# A nanobody against 4a-hydroxytetrahydrobiopterin dehydratase

Target, the dehydratase from Burkholderiales: MNAPHTSCDQHARVPVLDITAIATHLNRVPQWKIEDERLTRSFHFSTAAEAAVFVNRVAAMAESCNHHPRVDWWKRDVTLELYTHKSNGLTVRDFEFAETCDPLSEAIA

Starting nanobody: QVQLQESGGGLVQPGGSLRLSCAASGSNIGDLIFGWYRQPPGKQREWVATIRNPDQTDYADSVKGRFAISRDNAKNTVYLQMNDLKPEDTAVYYCNAFHNGSLSWGQGTQVTVSS

Computed backbone of the complex, before any changes:
């Protein structure tokens, strides 16, 4: 099975995206938005326990990729904000992380 | 929808300077991210510069140290100061803006660097 595994390549130099590139990548994650120059999505779960499972899966992925979103969890709601601090802007790594989060959330719901 | 209008292009000698303006209009335009792009003759459009809040700027390597992007939020206008112009800077210059997931483009202004 020849699957792409480069989404977590933390050794690659990653430039800040220009706004045309941001617009293109945003089409791949239509439930996410740019808010305060952060790539942001809120997730709602049926129970707080399900929200906790999602937070734990996000944390595990963040550690594996060495790329950490801001995670705001309150009751059944989780909001993620993505930004690449080393580059001082949004990069493809933010969008790749977002793409992976969507199916993680749907596997729980 | 944001509308954009570029101005300030023209003919200039090598080593000269120009300032391009991009006037933005439309509702709710206070938190736009702006960019400048250029299309040299017979080539694809390429990125030049970006300005983000609160005035963070990024530049293509080919223009660093010669071009400066800035904005005047009171006038809803973005500028591109182009110094030490070279023949390879000849292009149609476009501004664009990103707002609410949508990308808007201006019509372009011609810059020609020639002796």
């Amino acid at each position: 099975m020849n699957a792409p595994h480069t989404s977590c390549d933390q050794h690659a130099r990653v430039p800040v995206l220009d706004i045309t590139a941001i617009a293109t990548h945003l089409n791949r994650v239509p439930q996410w938005k740019i808010e305060d120059e952060r790539l942001t999505r809120s997730f709602h779960f049926s129970t707080a326990a399900e929200a906790a499972v999602f937070v734990n899966r996000v944390a595990a992925m963040a550690e594996s990729c060495n790329h950490h979103p801001r995670v705001d969890w309150w009751k059944r709601d989780v909001t993620l904000e993505l930004y690449t601090h080393k580059s001082n802007g949004l990069t493809v790594r933010d969008f790749e992380f977002a793409e992976t989060c969507d199916p993680l959330s749907e596997a729980i719901a | 929808q944001v509308q954009l209008q570029e101005s300030g292009g023209g003919l200039v000698q090598p080593g000269g300077s120009l300032r391009l303006s991009c006037a933005a209009s439309g509702s709710n335009i206070g938190d736009l991210i702006f960019g400048w792009y250029r299309q040299p003759p017979g080539k694809q459009r390429e990125w030049v510069a970006t300005i983000r809040n609160p005035d963070q700027t990024d530049y293509a390597d080919s223009v660093k140290g010669r071009f400066a992007i800035s904005r005047d939020n009171a006038k809803n206008t973005v500028y591109l100061q182009m110094n030490d112009l070279k023949p390879e800077d000849t292009a149609v210059y476009y501004c664009n803006a990103f707002h609410n997931g949508s990308l808007s483009w201006g019509q372009g202004t011609q810059v020609t660097v020639s002796s």

The site spans a target helix carrying Ile19, Thr20, Ile22 and Ala23, plus nearby strand and loop residues. The nanobody's Ile33, Phe98 and Leu103 pack on the helix, its Tyr37 and Trp47 meet target Asp18, and its Arg52 pairs with target Glu37.

All structures and outcomes here are computed, with no affinity measured. Numbering is sequential along each chain, without an antibody scheme. Every change is made in the nanobody, on the best design so far, called the parent.

## Round 1

Predicted affinity class for p.Ile33Lys + p.Phe98Val + p.Leu103Val: severely compromised. All three original side chains pack on target Ile19, and the variant cannot be placed reliably. Adding a charge while shrinking two hydrophobic residues plausibly undermines that patch, though their effects cannot be separated.

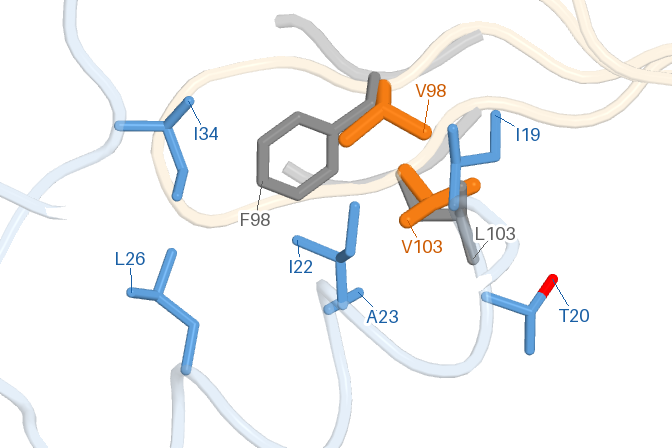
Changes p.Phe98Val + p.Leu103Val laid onto the parent's pose near target Ile19 and Ala23, with old side chains gray, new ones orange and target residues blue. These views use one predicted model apiece and draw its polar contacts as dashes; only those that persist from model to model count as bonds in the text.

## Round 2

Predicted affinity annotation (p.Arg52Asn): steep decline from the parent. In CDR2, Arg52 forms a salt bridge with target Glu37 and a hydrogen bond to the backbone of target Asn88. Asparagine is shorter and neutral, which probably explains why no dependable binding mode emerges.

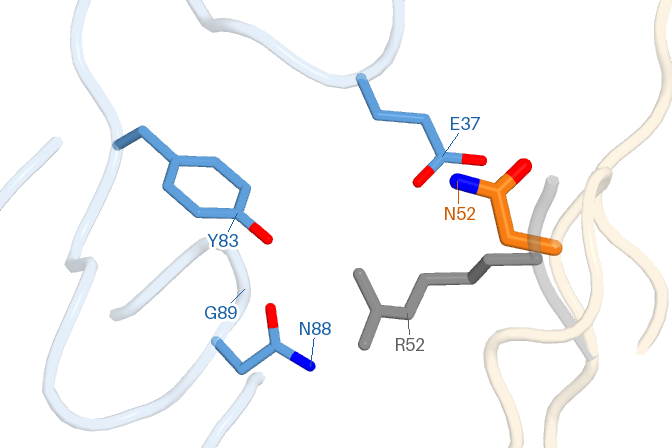
Change p.Arg52Asn laid onto the parent's pose, with target Glu37 and Asn88.

## Round 3

When it comes to p.Thr50Arg, modelled binding gets much worse. Thr50 of CDR2 only grazes target Asp18 and Ile19. Arginine could in principle pair with the aspartate, but the complex becomes uncertain, perhaps for lack of room.

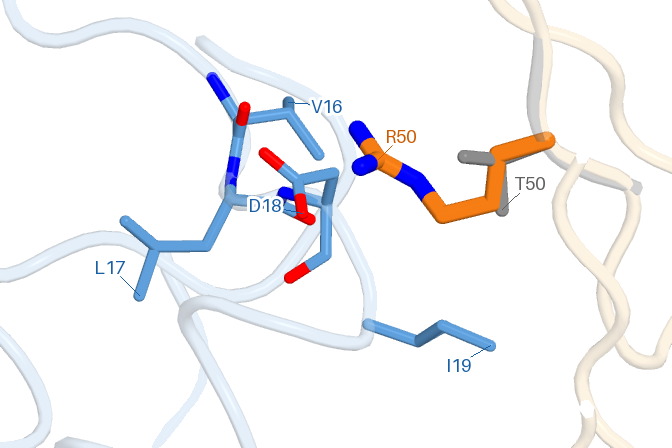
Change p.Thr50Arg laid onto the parent's pose, with target Asp18 and Ile19.

## Round 4

The pair p.Gln56Ile + p.Phe98Ile is expected to lower affinity sharply. Gln56 brushes target Tyr83 and Asn88, while Phe98 of CDR3 covers target Ile19, Ile22, Ala23 and Ile34. Losing the ring may thin that packing, but the variant has no trustworthy placement and neither change is isolated.

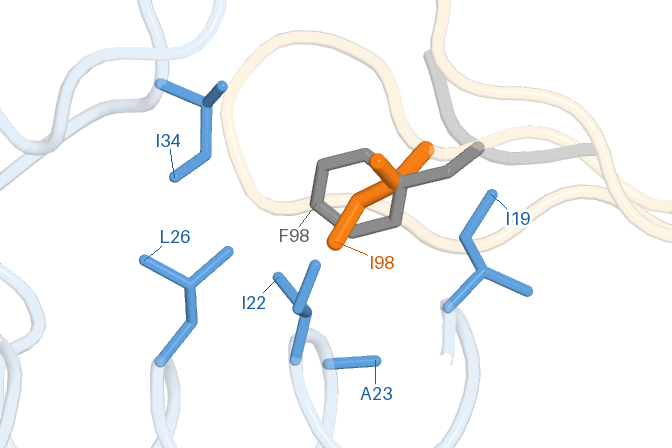
Change p.Phe98Ile with target Ile19, Ile22, Ala23 and Ile34.

## Round 5

Predicted affinity class for p.Leu103Met: severely compromised. Leu103 of CDR3 rests on target Ile19, Thr20 and Ala23. Methionine is also hydrophobic, yet the model no longer settles on an interface, suggesting that leucine's particular shape matters.

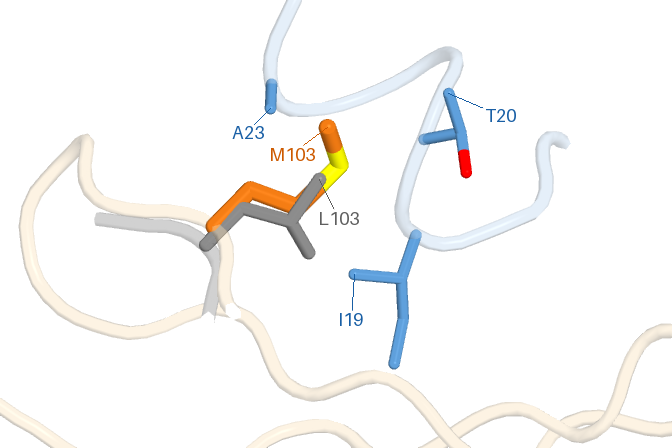
Change p.Leu103Met with target Ile19, Thr20 and Ala23.

## Round 6

Predicted affinity annotation (p.Arg52Val + p.Asp58Asn + p.Phe98Leu): steep decline from the parent. The changes remove the charge facing target Glu37, the ring on the helix and an acid skimming target Val16. No reliable complex results. Round 2 suggests that losing Arg52 could be enough.

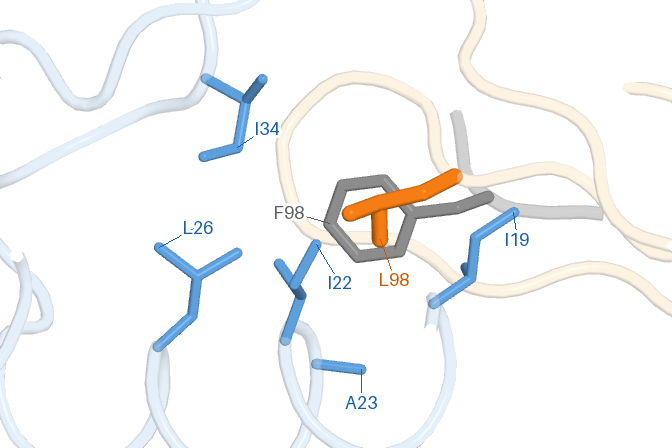
Change p.Phe98Leu with target Ile19, Ile22, Ala23 and Ile34.

## Round 7

With p.Pro54Arg, modelled binding gets better. Pro54 of CDR2 has no lasting contact, whereas arginine forms a salt bridge with target Asp36. A second positive charge probably suits this acidic loop, which also carries target Glu37. This variant becomes the parent.

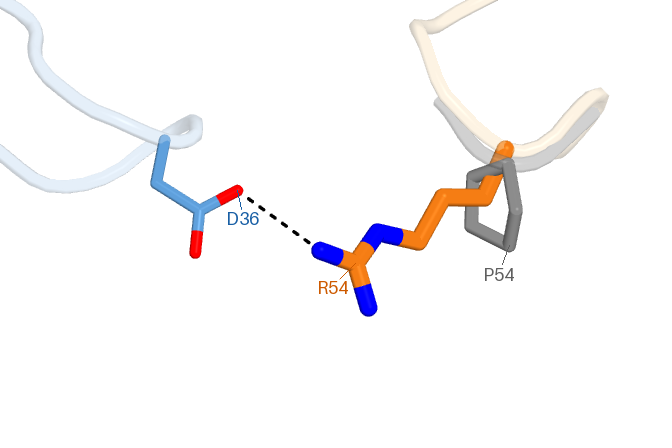
Change p.Pro54Arg with target Asp36.

## Round 8

The change p.Phe98Ile is expected to lower affinity. Isoleucine keeps target Ile19, Ile22 and Ala23 but cannot reach target Leu26 and Ile34, which the ring touches in this parent. Nanobody Tyr37 also loses a hydrogen bond to target Thr20, and nanobody Leu103 leaves target Ile19. New CDR2 contacts with target Val16 and Asp36 apparently do not compensate.

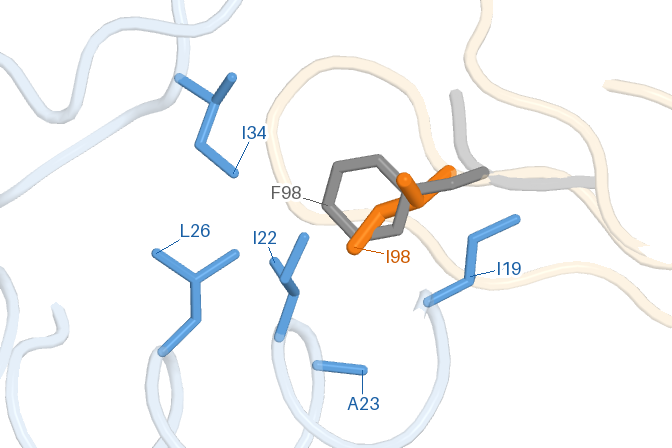
Change p.Phe98Ile with target Ile19, Ile22, Ala23, Leu26 and Ile34.

## Round 9

Predicted affinity class for p.Phe98Ile + p.Gly101Arg: greatly improved. Ile98 again covers less than the ring. However, where Gly101 of CDR3 scarcely meets target Leu26, arginine hydrogen-bonds to the backbone of target Leu26, Val29 and Trp32 and packs on target Leu26, Pro30, Trp32 and Lys33.

Only Arg101 separates this variant from round 8, so it earns the credit. Its long chain offers packing surface, and its tip likely suits the backbone carbonyls where the helix runs into a loop. Both changes enter the parent.

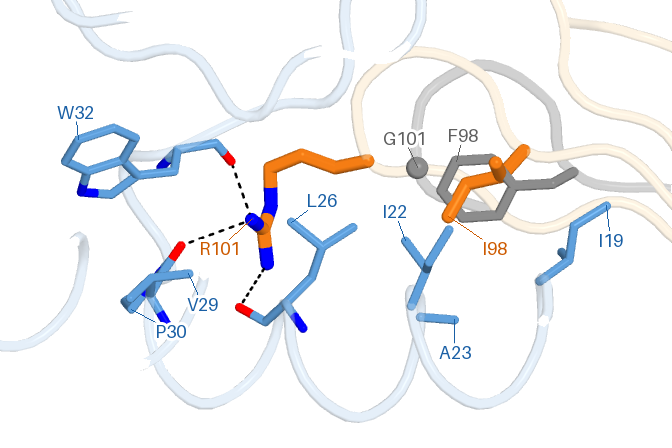
Changes p.Phe98Ile + p.Gly101Arg with target Ile19, Leu26, Val29, Pro30 and Trp32.

## Round 10

Predicted affinity annotation (p.Gly35His): steep decline from the parent. Gly35 of CDR1 lies just within reach of target Ile19. With histidine the docking becomes unreliable, possibly because the ring takes space that the target needs.

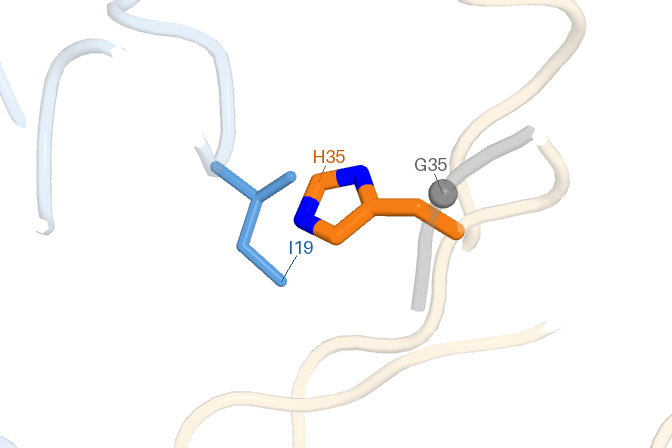
Change p.Gly35His with target Ile19.

## Round 11

As for p.Asn100Gly, modelled binding stays about where it was. Glycine gives up packing on target Lys33 but keeps the backbone-to-backbone hydrogen bond with target Ile34. The side chain at this CDR3 position seems dispensable. The parent is retained.

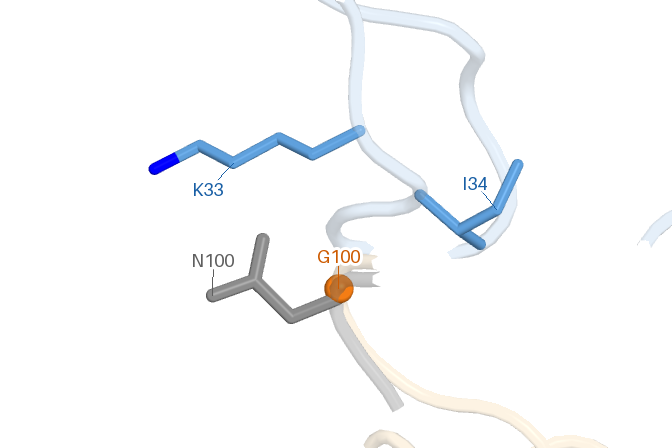
Change p.Asn100Gly with target Lys33 and Ile34.

## Round 12

The pair p.Asp31Thr + p.Asn53Ser is expected to leave affinity roughly intact. In CDR1, Thr31 replaces a like-charge approach to target Asp36 with packing. In CDR2, Ser53 trades a hydrogen bond to that aspartate and packing on target Glu37 for a bond from its own backbone to Glu37. Gains and losses may cancel, and neither change is kept.

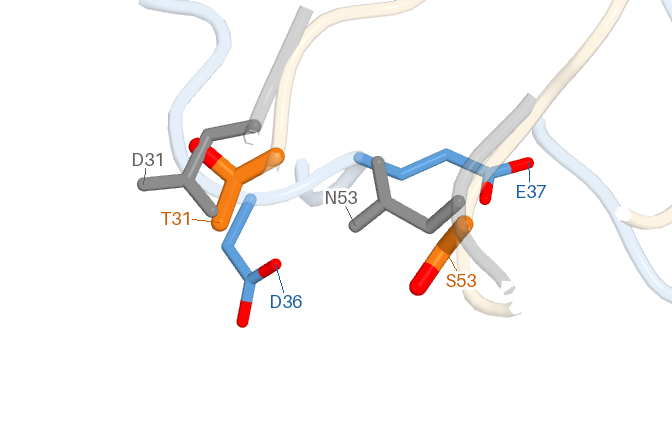
Changes p.Asp31Thr + p.Asn53Ser with target Asp36 and Glu37.

## Round 13

Predicted affinity class for p.Thr50Glu + p.Arg52Ser + p.Asn100Ser: severely compromised. No credible binding arrangement remains. Glu50 would bring an acid near target Asp18, and Ser52 cannot form the salt bridge with target Glu37. Either could be responsible, while round 11 makes position 100 a less likely cause.

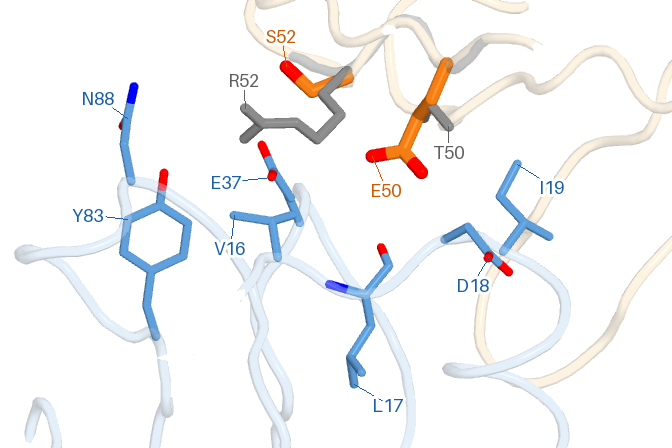
Changes p.Thr50Glu + p.Arg52Ser laid onto the parent's pose, with target Asp18, Glu37 and Asn88.

## Round 14

Predicted affinity annotation (p.Ile33Ala + p.Ile98Leu + p.Arg101Glu): decline from the parent. Ala33 loses packing on target Glu37 and hardly reaches target Ile19, and Leu98 loses target Ala23. Glu101 still packs on target Leu26 and Lys33, but exchanges arginine's backbone bonds for one to target Ile34.

Elsewhere, nanobody Arg52 loses its salt bridge while nanobody Arg54 gains one to target Asp36. The lost loop bonds and thinner packing may both contribute.

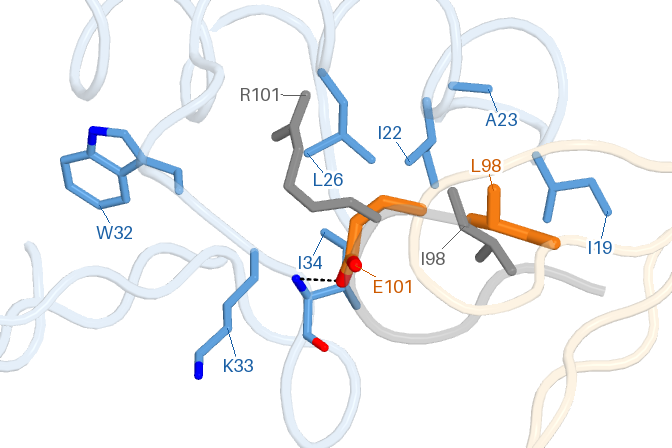
Changes p.Ile98Leu + p.Arg101Glu with target Ile19, Ala23, Leu26, Trp32, Lys33 and Ile34.

## Round 15

With p.Ile33Met + p.Phe34Tyr + p.Ser102Glu, modelled binding gets better. In CDR1, Met33 keeps target Ile19 and Glu37 and adds target Ile22, while nanobody Ile98 shifts from that residue to target Ile34. Tyr34 only grazes target Ile19, as phenylalanine does, and position 102 makes no stable contact before or after. Methionine's longer reach is a plausible explanation, but it is not isolated. All three changes enter the parent.

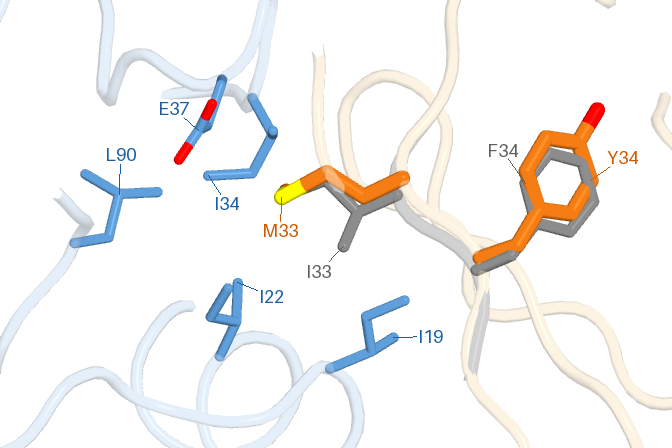
Changes p.Ile33Met + p.Phe34Tyr with target Ile19, Ile22, Ile34 and Glu37.

## Round 16

The pair p.Asn28Ser + p.Asn100Gly is expected to leave affinity essentially intact. CDR1 position 28 has no persistent contact in either form. Gly100 again loses target Lys33 and preserves the backbone bond to target Ile34. The parent is retained.

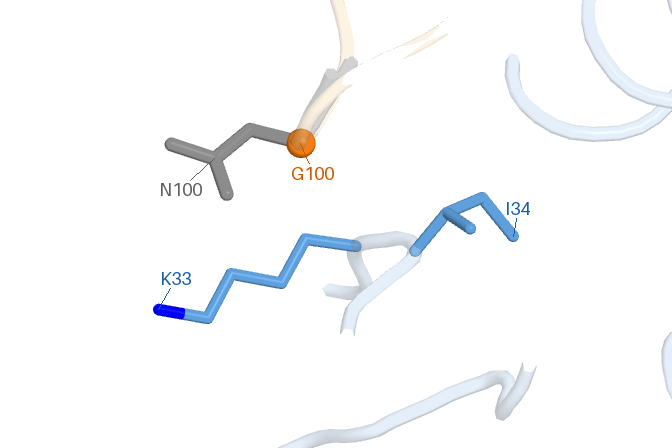
Change p.Asn100Gly with target Lys33 and Ile34.

## Best design

The round 15 design is the best overall, carrying p.Ile33Met + p.Phe34Tyr + p.Pro54Arg + p.Phe98Ile + p.Gly101Arg + p.Ser102Glu. Its interface is modelled with confidence, and its predicted binding is far better than that of the start.

Final nanobody: QVQLQESGGGLVQPGGSLRLSCAASGSNIGDLMYGWYRQPPGKQREWVATIRNRDQTDYADSVKGRFAISRDNAKNTVYLQMNDLKPEDTAVYYCNAIHNRELSWGQGTQVTVSS

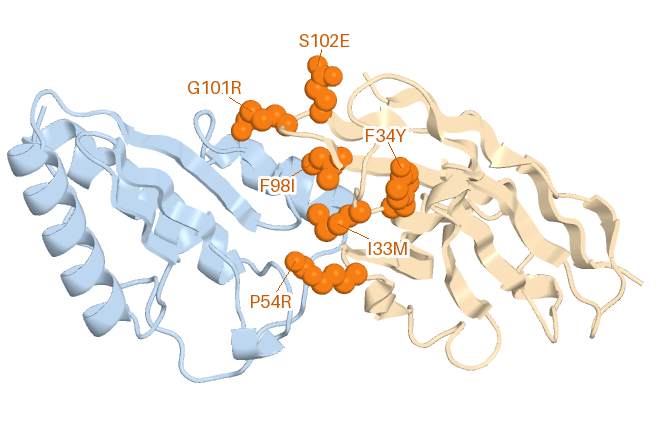
The whole final complex, with the target pale blue, the nanobody pale orange and side chains that differ from the start as orange spheres.

## What this target wants

The predictions favor hydrophobic cover over target Ile19, Ile22, Ala23 and Ile34, supplied by nanobody Met33, Ile98 and Leu103. Isoleucine at 98 is a cost on its own and is carried alongside Arg101. Framework Tyr37, Trp47 and Trp105 cover target Asp18 and Thr20, although none was varied.

They also favor arginine at nanobody position 101, bonding to the target backbone from Leu26 to Trp32, and at 52, facing target Glu37. Arg54 helps when introduced, but in the final model it lies near the like-charged target Arg38 and lacks its salt bridge, so its role is less certain. Position 100 appears to contribute mainly through its backbone.

The predictions argue against replacing nanobody Arg52, swapping Leu103 for methionine, or putting bulky residues at Gly35 and Thr50, where light contact does not seem to mean spare room.